Side-chain variation in a minibinder against a MurR/RpiR family regulator

The site on this target, a MurR/RpiR family DNA-binding transcriptional regulator from Coriobacteriales, posed a problem of mixed chemistry. Its hydrophobic side chains lay among arginines and carboxylates, so a binder had to cover nonpolar surface while accommodating both kinds of charge. Variants of a 64-residue, three-helix minibinder were each ranked against the parent sequence, meaning the best design up to that point. All structures and outcomes were predictions, with no measured affinities behind them.

Target sequence: MSNETLRKRGHVESGHVQTFTRLEEYIIRELAHHISQNEEVSLTFLAEECHVSKSTVIKAVKKLGYQGFDDLVHNIRFNAQTSSGVLLPGKLVEGDCEEIVCKLADRLRLCEGRRNFIFTGDRRTSDVVARYMSRKLAMFDLFATMSTDYAMARREVLECGTAFFILHRELPRRAAHEQDAGYGMGMLRSARDAGFDIVAFSDDPDRRAAQEADLLVRISPNEDEDVDLFVPKTLMVFEQALTHYAQRRSANGE

Starting binder: MSFEDVVEAFDRVEEAAENGTPEEFERAIDEFSDTAPRAVNSPRSLLVIELLSLLLIQIIRRRR

Modelled complex:
Amino acid sequence: MSNETLRKRGHVESGHVQTFTRLEEYIIRELAHHISQNEEVSLTFLAEECHVSKSTVIKAVKKLGYQGFDDLVHNIRFNAQTSSGVLLPGKLVEGDCEEIVCKLADRLRLCEGRRNFIFTGDRRTSDVVARYMSRKLAMFDLFATMSTDYAMARREVLECGTAFFILHRELPRRAAHEQDAGYGMGMLRSARDAGFDIVAFSDDPDRRAAQEADLLVRISPNEDEDVDLFVPKTLMVFEQALTHYAQRRSANGE
Amino acid sequence: MSFEDVVEAFDRVEEAAENGTPEEFERAIDEFSDTAPRAVNSPRSLLVIELLSLLLIQIIRRRR
Repeated sequence: MSNETLRKRGHVESGHVQTFTRLEEYIIRELAHHISQNEEVSLTFLAEECHVSKSTVIKAVKKLGYQGFDDLVHNIRFNAQTSSGVLLPGKLVEGDCEEIVCKLADRLRLCEGRRNFIFTGDRRTSDVVARYMSRKLAMFDLFATMSTDYAMARREVLECGTAFFILHRELPRRAAHEQDAGYGMGMLRSARDAGFDIVAFSDDPDRRAAQEADLLVRISPNEDEDVDLFVPKTLMVFEQALTHYAQRRSANGE
Repeated sequence: MSFEDVVEAFDRVEEAAENGTPEEFERAIDEFSDTAPRAVNSPRSLLVIELLSLLLIQIIRRRR
């Protein structure tokens, strides 16, 4: 990882461009509100509310990856009928999504009654995911500490469970203090030596820490590479794993 | 109701991004990140959270 000062001076100009205009962001914000308030989702209402043409709304919806507004409406209606609904278009993960979701649900079982932690690496994209995961896991009595230093998970009475690594592609390729190691490798080795199971979420499978995880959840890039959907896709696959985990707990408690 | 809480938390993120100190912005992000998982109880609520999370990342990148 380049330090914050060098990173800001050297990399901001390199084409790291926001892919939604401020108008498109506003449309998406109003779409979220409209979905939250209404059973039916209306193109006409949204266009009128945002003071834009219908075609402008459709363009924003297509930029999210839908084939058009009717595709969005169909996805919302269809997923009300299924327990494993996926509302974001496109592939969530590389490989067989159901298999990966089931493997992740199995790993959540192994977190029970143990020390778990989530390595974030920064206070940006990865921290958003990690904080969401930590809060959601706690709702199931699974406790994972967010840390750049796993030593804070020091309950000697509890065995080591799972160390989650959130490895977004914008993280540095190597740590400044680990000359020849990939980013996160020092933490991964320490966690492995302590007995943690290693689960990684990454949209950059070339990372050494991702390659050395016991389970790698490879988050698929969006078809439009200008749109970074790592956070929403990671949250979606994590929620699907929690749904499977919860169903399994209910079945086993019979 | 839980939608209202998460939307209000996101409103505070937007306000802090425009008019707040860096510390106020970080607190607003933390509040949204704490509120969002509690609001997810259906495919619709998850979609709302995913759309807001996408917007959050755009806001964070703009402030880098």

For binding to the target, swapping binder serine 33 to asparagine and leucine 46 to asparagine was predicted to be very harmful. Ser33, in helix 2, had rested against target Arg131, and Leu46, in helix 3, against target Met236 and Glu239. The variant could not be placed reliably, so lost hydrophobic packing was only a possible cause.

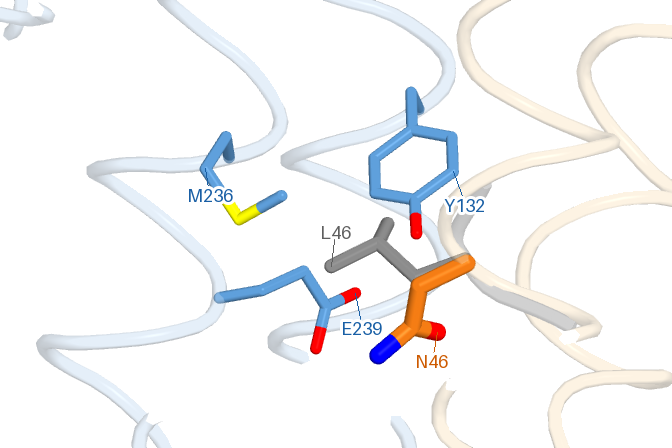
Leucine 46 (gray) to asparagine (orange), overlaid on the parent pose, with target Tyr132, Met236 and Glu239 in blue. In every panel, a dashed line is a polar contact in that particular model; the text follows the consensus of the predictions, so the two can differ.

Following the swaps of arginine 44 to alanine and glutamine 58 to arginine, the target was expected to be bound less well than by the parent sequence. At the start of helix 3, Arg44 had hydrogen-bonded to the target backbone at Ile35, Asn38 and Glu39, whereas alanine only grazed Ile35. Arg58 gained a hydrogen bond to target Thr19 and a salt bridge to Glu25, apparently too little compensation.

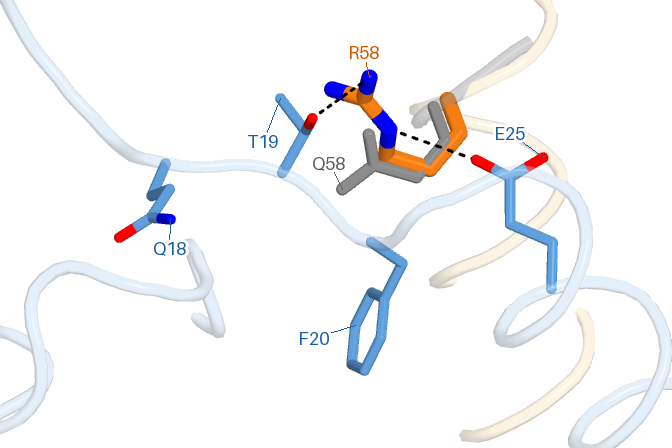
Glutamine 58 to arginine, with target Thr19, Phe20 and Glu25.

The design carrying aspartate 34 to tryptophan and arginine 44 to histidine lost predicted binding strength. Trp34 lay against target Arg135 without the former salt bridge. His44 contacted target Ile35 and Ala80 and hydrogen-bonded to Asn38, but did not reproduce arginine's network of backbone bonds. Either loss could have been responsible.

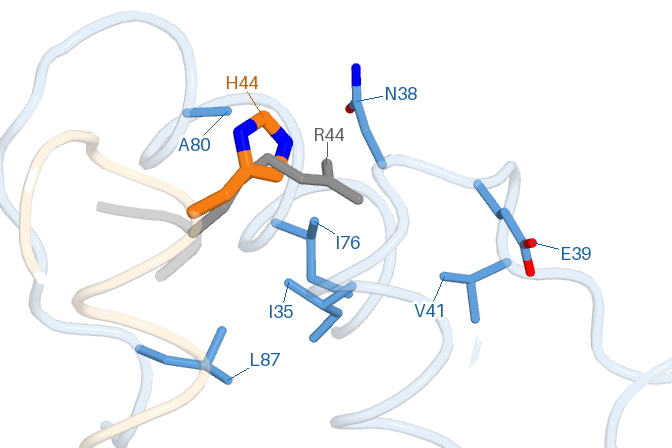
Arginine 44 to histidine, with target Ile35, Asn38, Glu39 and Ala80.

In this binder, changing proline 37 to isoleucine and isoleucine 60 to aspartate sharply reduced modelled binding. Pro37 had nestled against target Tyr132, Arg135 and Lys136, and Ile60 against target Arg124. No dependable complex emerged to show which contacts had suffered.

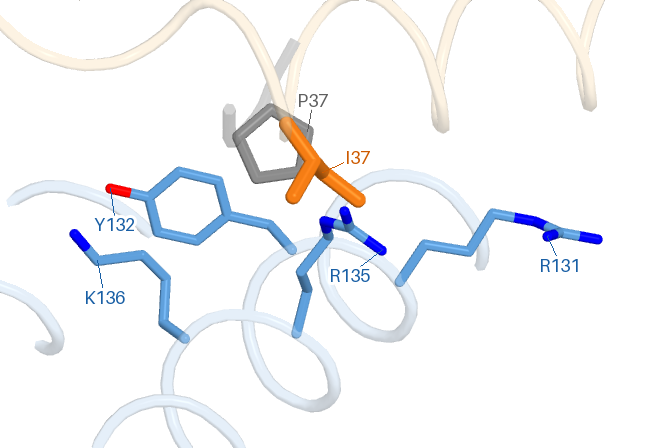
Proline 37 to isoleucine, with target Tyr132, Arg135 and Lys136.

For predicted binding, swapping serine 33 to aspartate and isoleucine 57 to arginine was severely detrimental. Ile57 had occupied a largely nonpolar patch formed by target Thr125, Val128 and Val231. Burying a charge there would probably be costly, although the variant's placement was uncertain and Asp33 may have contributed.

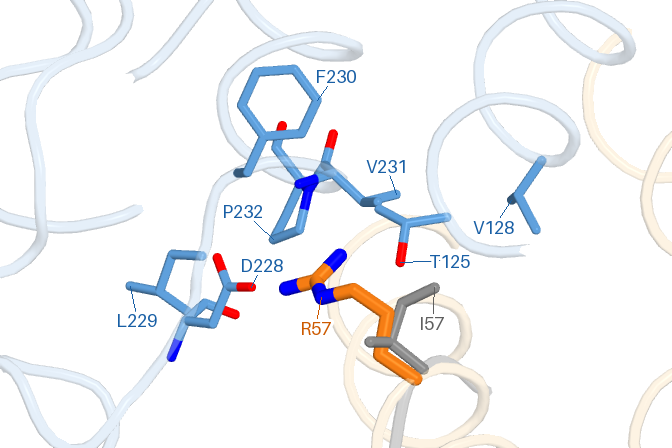
Isoleucine 57 to arginine, overlaid on the parent pose, with target Thr125, Val128 and Val231.

After the swaps of proline 22 to aspartate and serine 33 to leucine, the target was predicted to be bound far better. Binder position 22 made no lasting target contact in either form. Leu33 kept serine's contact with target Arg131 and also reached Val128, suggesting that a larger nonpolar side chain extended the hydrophobic interface, though an indirect effect of Asp22 remained possible. Both swaps entered the parent sequence.

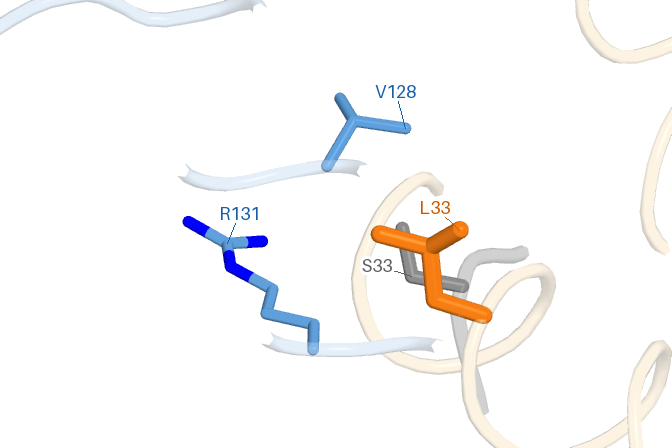
Serine 33 to leucine, with target Val128 and Arg131.

With proline 43 to glutamine and leucine 55 to arginine, the modelled interaction lost much strength against this new parent. Pro43 had touched target Ala80, Thr82 and Ser83, of which glutamine retained only Thr82. Leu55 had lain across target Glu25, Ile28 and Arg29, whereas arginine found no stable partner, perhaps because its charge suited neither Ile28 nor Arg29.

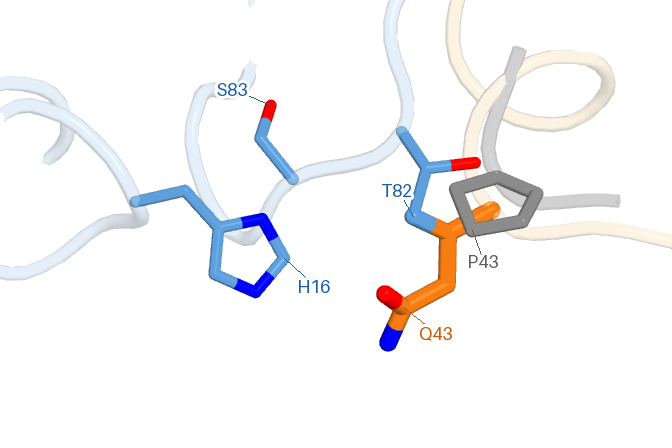
Proline 43 to glutamine, with the parent overlaid on the new pose beside target His16, Thr82 and Ser83.

Changing glutamate 50 to leucine and glutamine 58 to arginine boosted computed binding. Glu50, within helix 3, had hydrogen-bonded to the target backbone at Leu87 and Leu88. Leucine instead settled against target Pro232, Leu235 and Met236, plausibly avoiding the cost of stripping water from a carboxylate. Arg58 exchanged a backbone hydrogen bond with target Phe20 for a bond to Thr19 and a salt bridge to Glu25. Both swaps were carried forward.

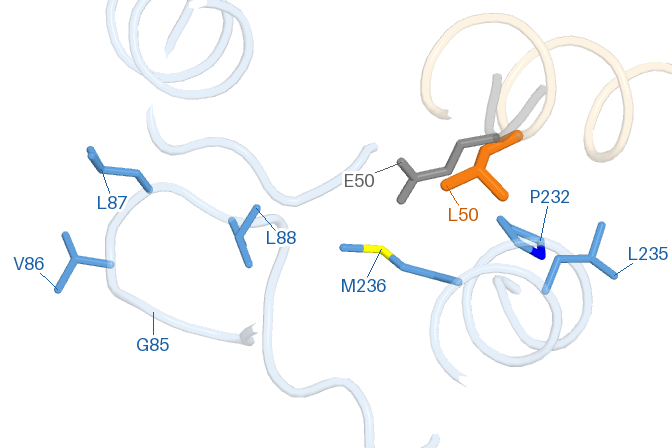
Glutamate 50 to leucine, with target Leu87, Leu88, Pro232, Leu235 and Met236.

For binding to the target, swapping aspartate 11 to serine and leucine 33 to lysine was predicted to be highly damaging. In helix 1, Ser11 offered target Arg29 a hydrogen bond in place of a salt bridge. Lys33 left target Val128 and Arg131 for the backbone of Asp226, and the binder shifted, losing the salt bridges from helix 2 to target Arg124, Arg131 and Arg135. Repulsion between lysine and this basic surface was a plausible cause.

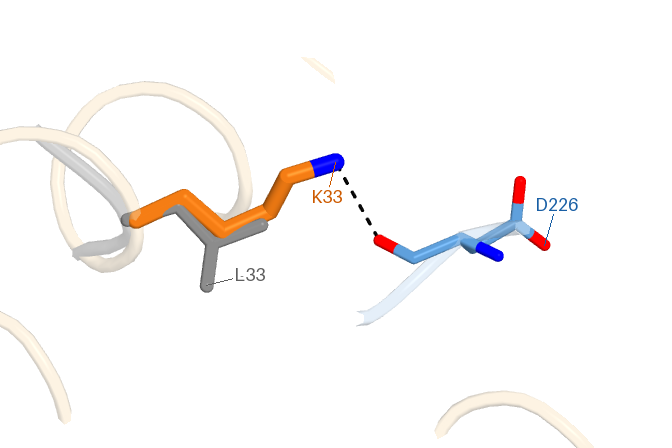
Leucine 33 to lysine, with the parent overlaid on the new pose beside target Asp226.

Following the swaps of isoleucine 49 to lysine and leucine 56 to tyrosine, the target was expected to be bound far more weakly. Ile49 had only brushed target Tyr132, while Leu56 had leaned on target Val128. Added charge or bulk may have disrupted the fit of helix 3, but there was no trustworthy pose to confirm this.

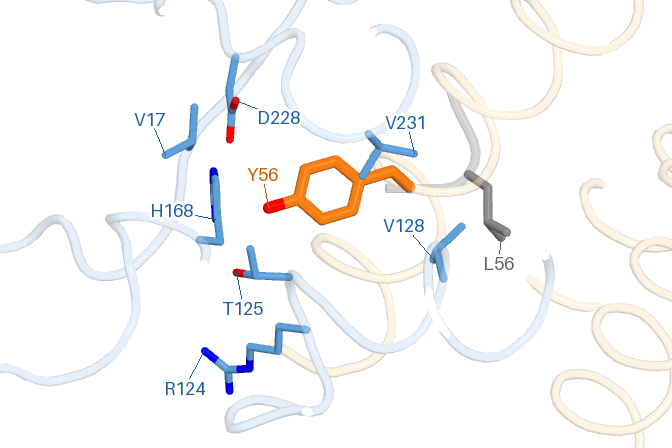
Leucine 56 to tyrosine, with target Arg124, Thr125, Val128 and Val231.

The design combining phenylalanine 3 to alanine and arginine 58 to glutamine gained predicted strength and became the parent sequence. Ala3 still touched target Ser36, and the restored Gln58 still lay against target Glu25, though without a salt bridge. Binder Glu4 and Phe10 gained contacts with target Gln37 and Arg29, respectively. The smaller residue 3 may have let helix 1 settle better, but neither swap was tested alone.

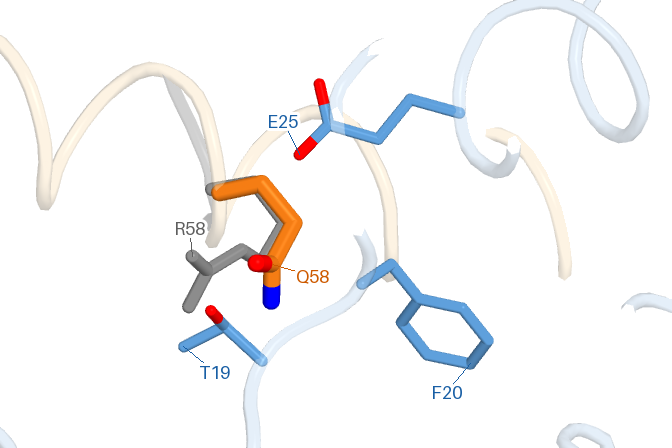
Arginine 58 to glutamine, with target Thr19, Phe20 and Glu25.

In this binder, changing leucine 50 to phenylalanine and glutamine 58 to arginine did not appreciably alter predicted binding, and the parent was retained. Phe50 kept target Leu88, Pro232 and Met236 while trading Leu87 and Leu235 for Pro89 and Lys233, seemingly an even exchange. Arg58 regained its salt bridge to target Glu25 with no net benefit to the design.

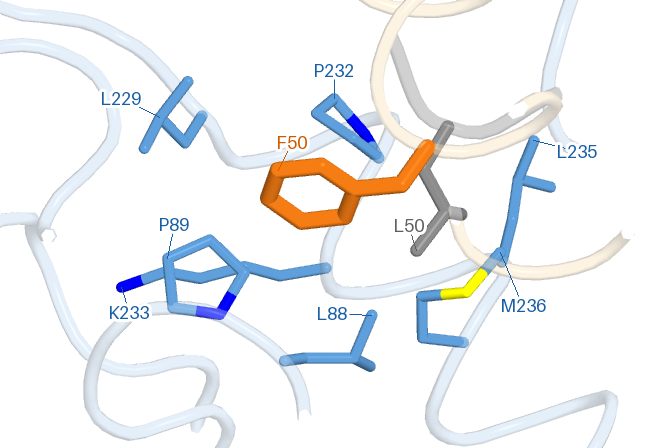
Leucine 50 to phenylalanine, with target Leu88, Pro89, Pro232 and Met236.

For computed binding, swapping alanine 3 to serine and leucine 50 to tryptophan was essentially inconsequential, and neither swap was kept. Ser3 added a hydrogen bond to the backbone of target Ser36. Trp50 reached target Pro89, Leu229 and Lys233, but binder positions 46, 47 and 50 all lost touch with target Leu87. The pocket appeared to accept extra bulk without rewarding it.

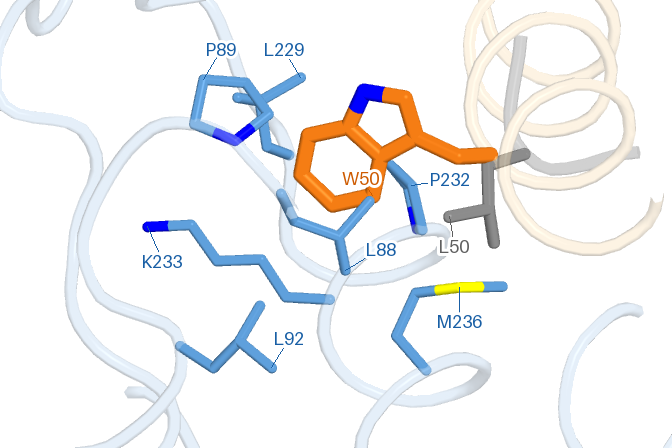
Leucine 50 to tryptophan, with target Leu88, Pro89, Leu229, Pro232 and Met236.

After the swaps of valine 40 to alanine and glutamine 58 to glutamate, the target was predicted to be bound about as well as by the parent sequence, which stayed in place. Binder loop residue 40 exchanged packing against target Glu239 for a backbone hydrogen bond to Lys136. Glu58 hydrogen-bonded to target Thr19 but sat near the like charge of Glu25, effects that may have cancelled.

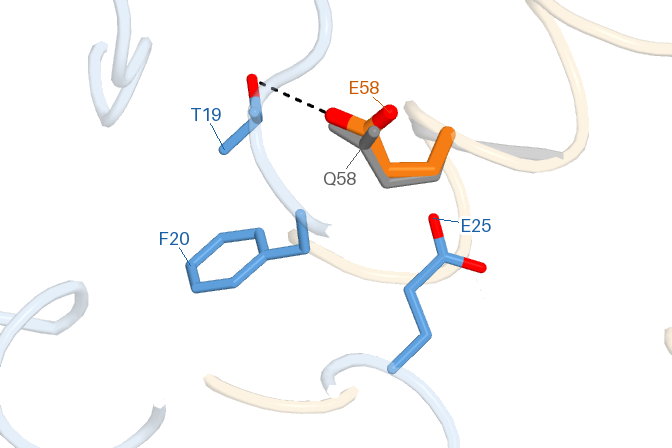
Glutamine 58 to glutamate, with target Thr19, Phe20 and Glu25.

With proline 37 to tryptophan and arginine 61 to lysine, the modelled interaction weakened relative to the parent sequence. Trp37 kept proline's partners and added target Met139, but neighbouring binder Ala36 lost target Tyr132. Lys61 paired with target Glu170, giving up arginine's salt bridge to Asp228 and contact with Leu171. Crowding by the indole or the altered charge pairing could have explained the decline.

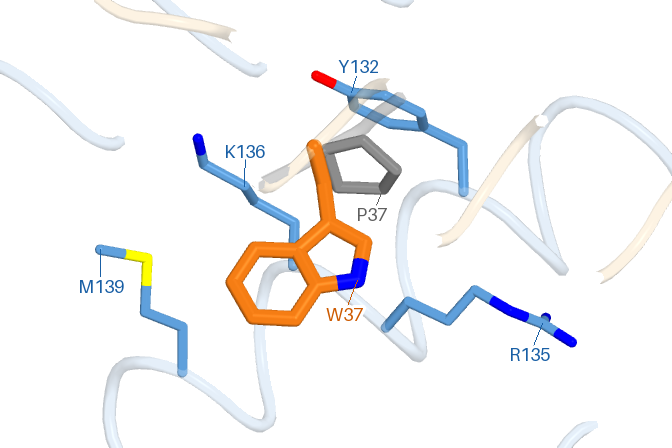
Proline 37 to tryptophan, with target Tyr132, Arg135, Lys136 and Met139.

Changing alanine 36 to isoleucine and isoleucine 57 to asparagine reduced predicted binding. Ile36 remained against target Tyr132. Asn57 still met target Thr125, Val128 and Val231 and hydrogen-bonded to the threonine, while binder Leu33 lost Val128. As with arginine earlier, a polar group seemed poorly suited to lie between the valines.

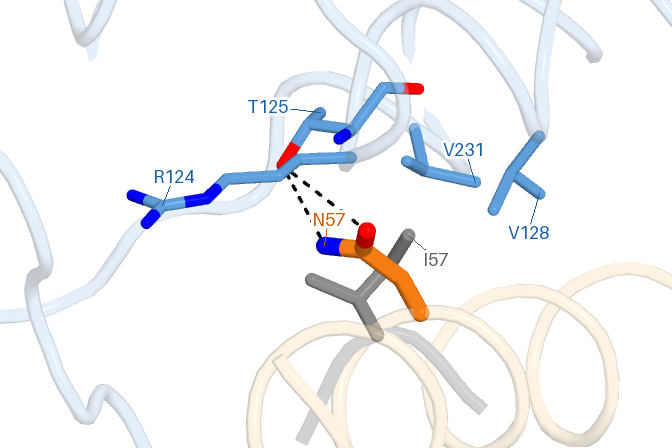
Isoleucine 57 to asparagine, with target Thr125, Val128 and Val231.

The best design overall carried phenylalanine 3 to alanine, proline 22 to aspartate, serine 33 to leucine and glutamate 50 to leucine. It was predicted to bind far better than the starting binder, through a confidently modelled interface.

Final binder: MSAEDVVEAFDRVEEAAENGTDEEFERAIDEFLDTAPRAVNSPRSLLVILLLSLLLIQIIRRRR

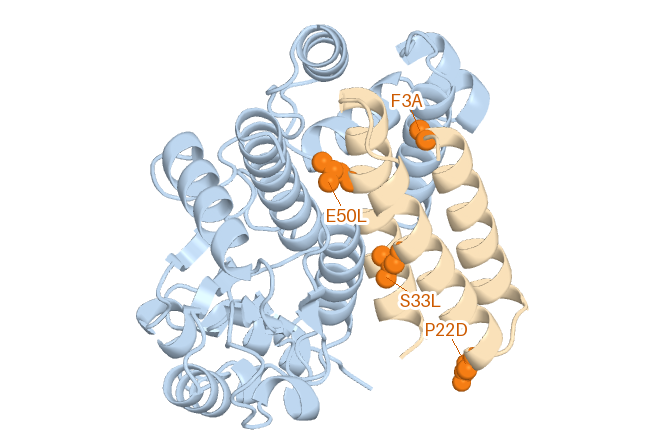
The final complex, with the target in pale blue, the binder in pale orange and side chains that differ from the start as orange spheres.

Although paired swaps left individual contributions uncertain, the predictions favored a hydrophobic face on binder helix 3, built from Leu46, Leu47, Leu50, Leu51, Leu54, Leu55, Leu56 and Ile57 and extended by Leu33 and Pro37 on helix 2. Leucine sufficed at position 50, where aromatic rings were also tolerated. Around this face, the favored designs kept acidic residues at 11, 14, 26, 30 and 34 opposite target arginines, Arg44 bonded to target backbone, and Arg61 beside target Asp228. A small residue suited position 3, while position 58 showed no consistent charge preference. The predictions argued against shortening the arginines at 44 and 61, and against placing polar or charged side chains at 33, 46, 55 or 57, even where a new hydrogen bond formed.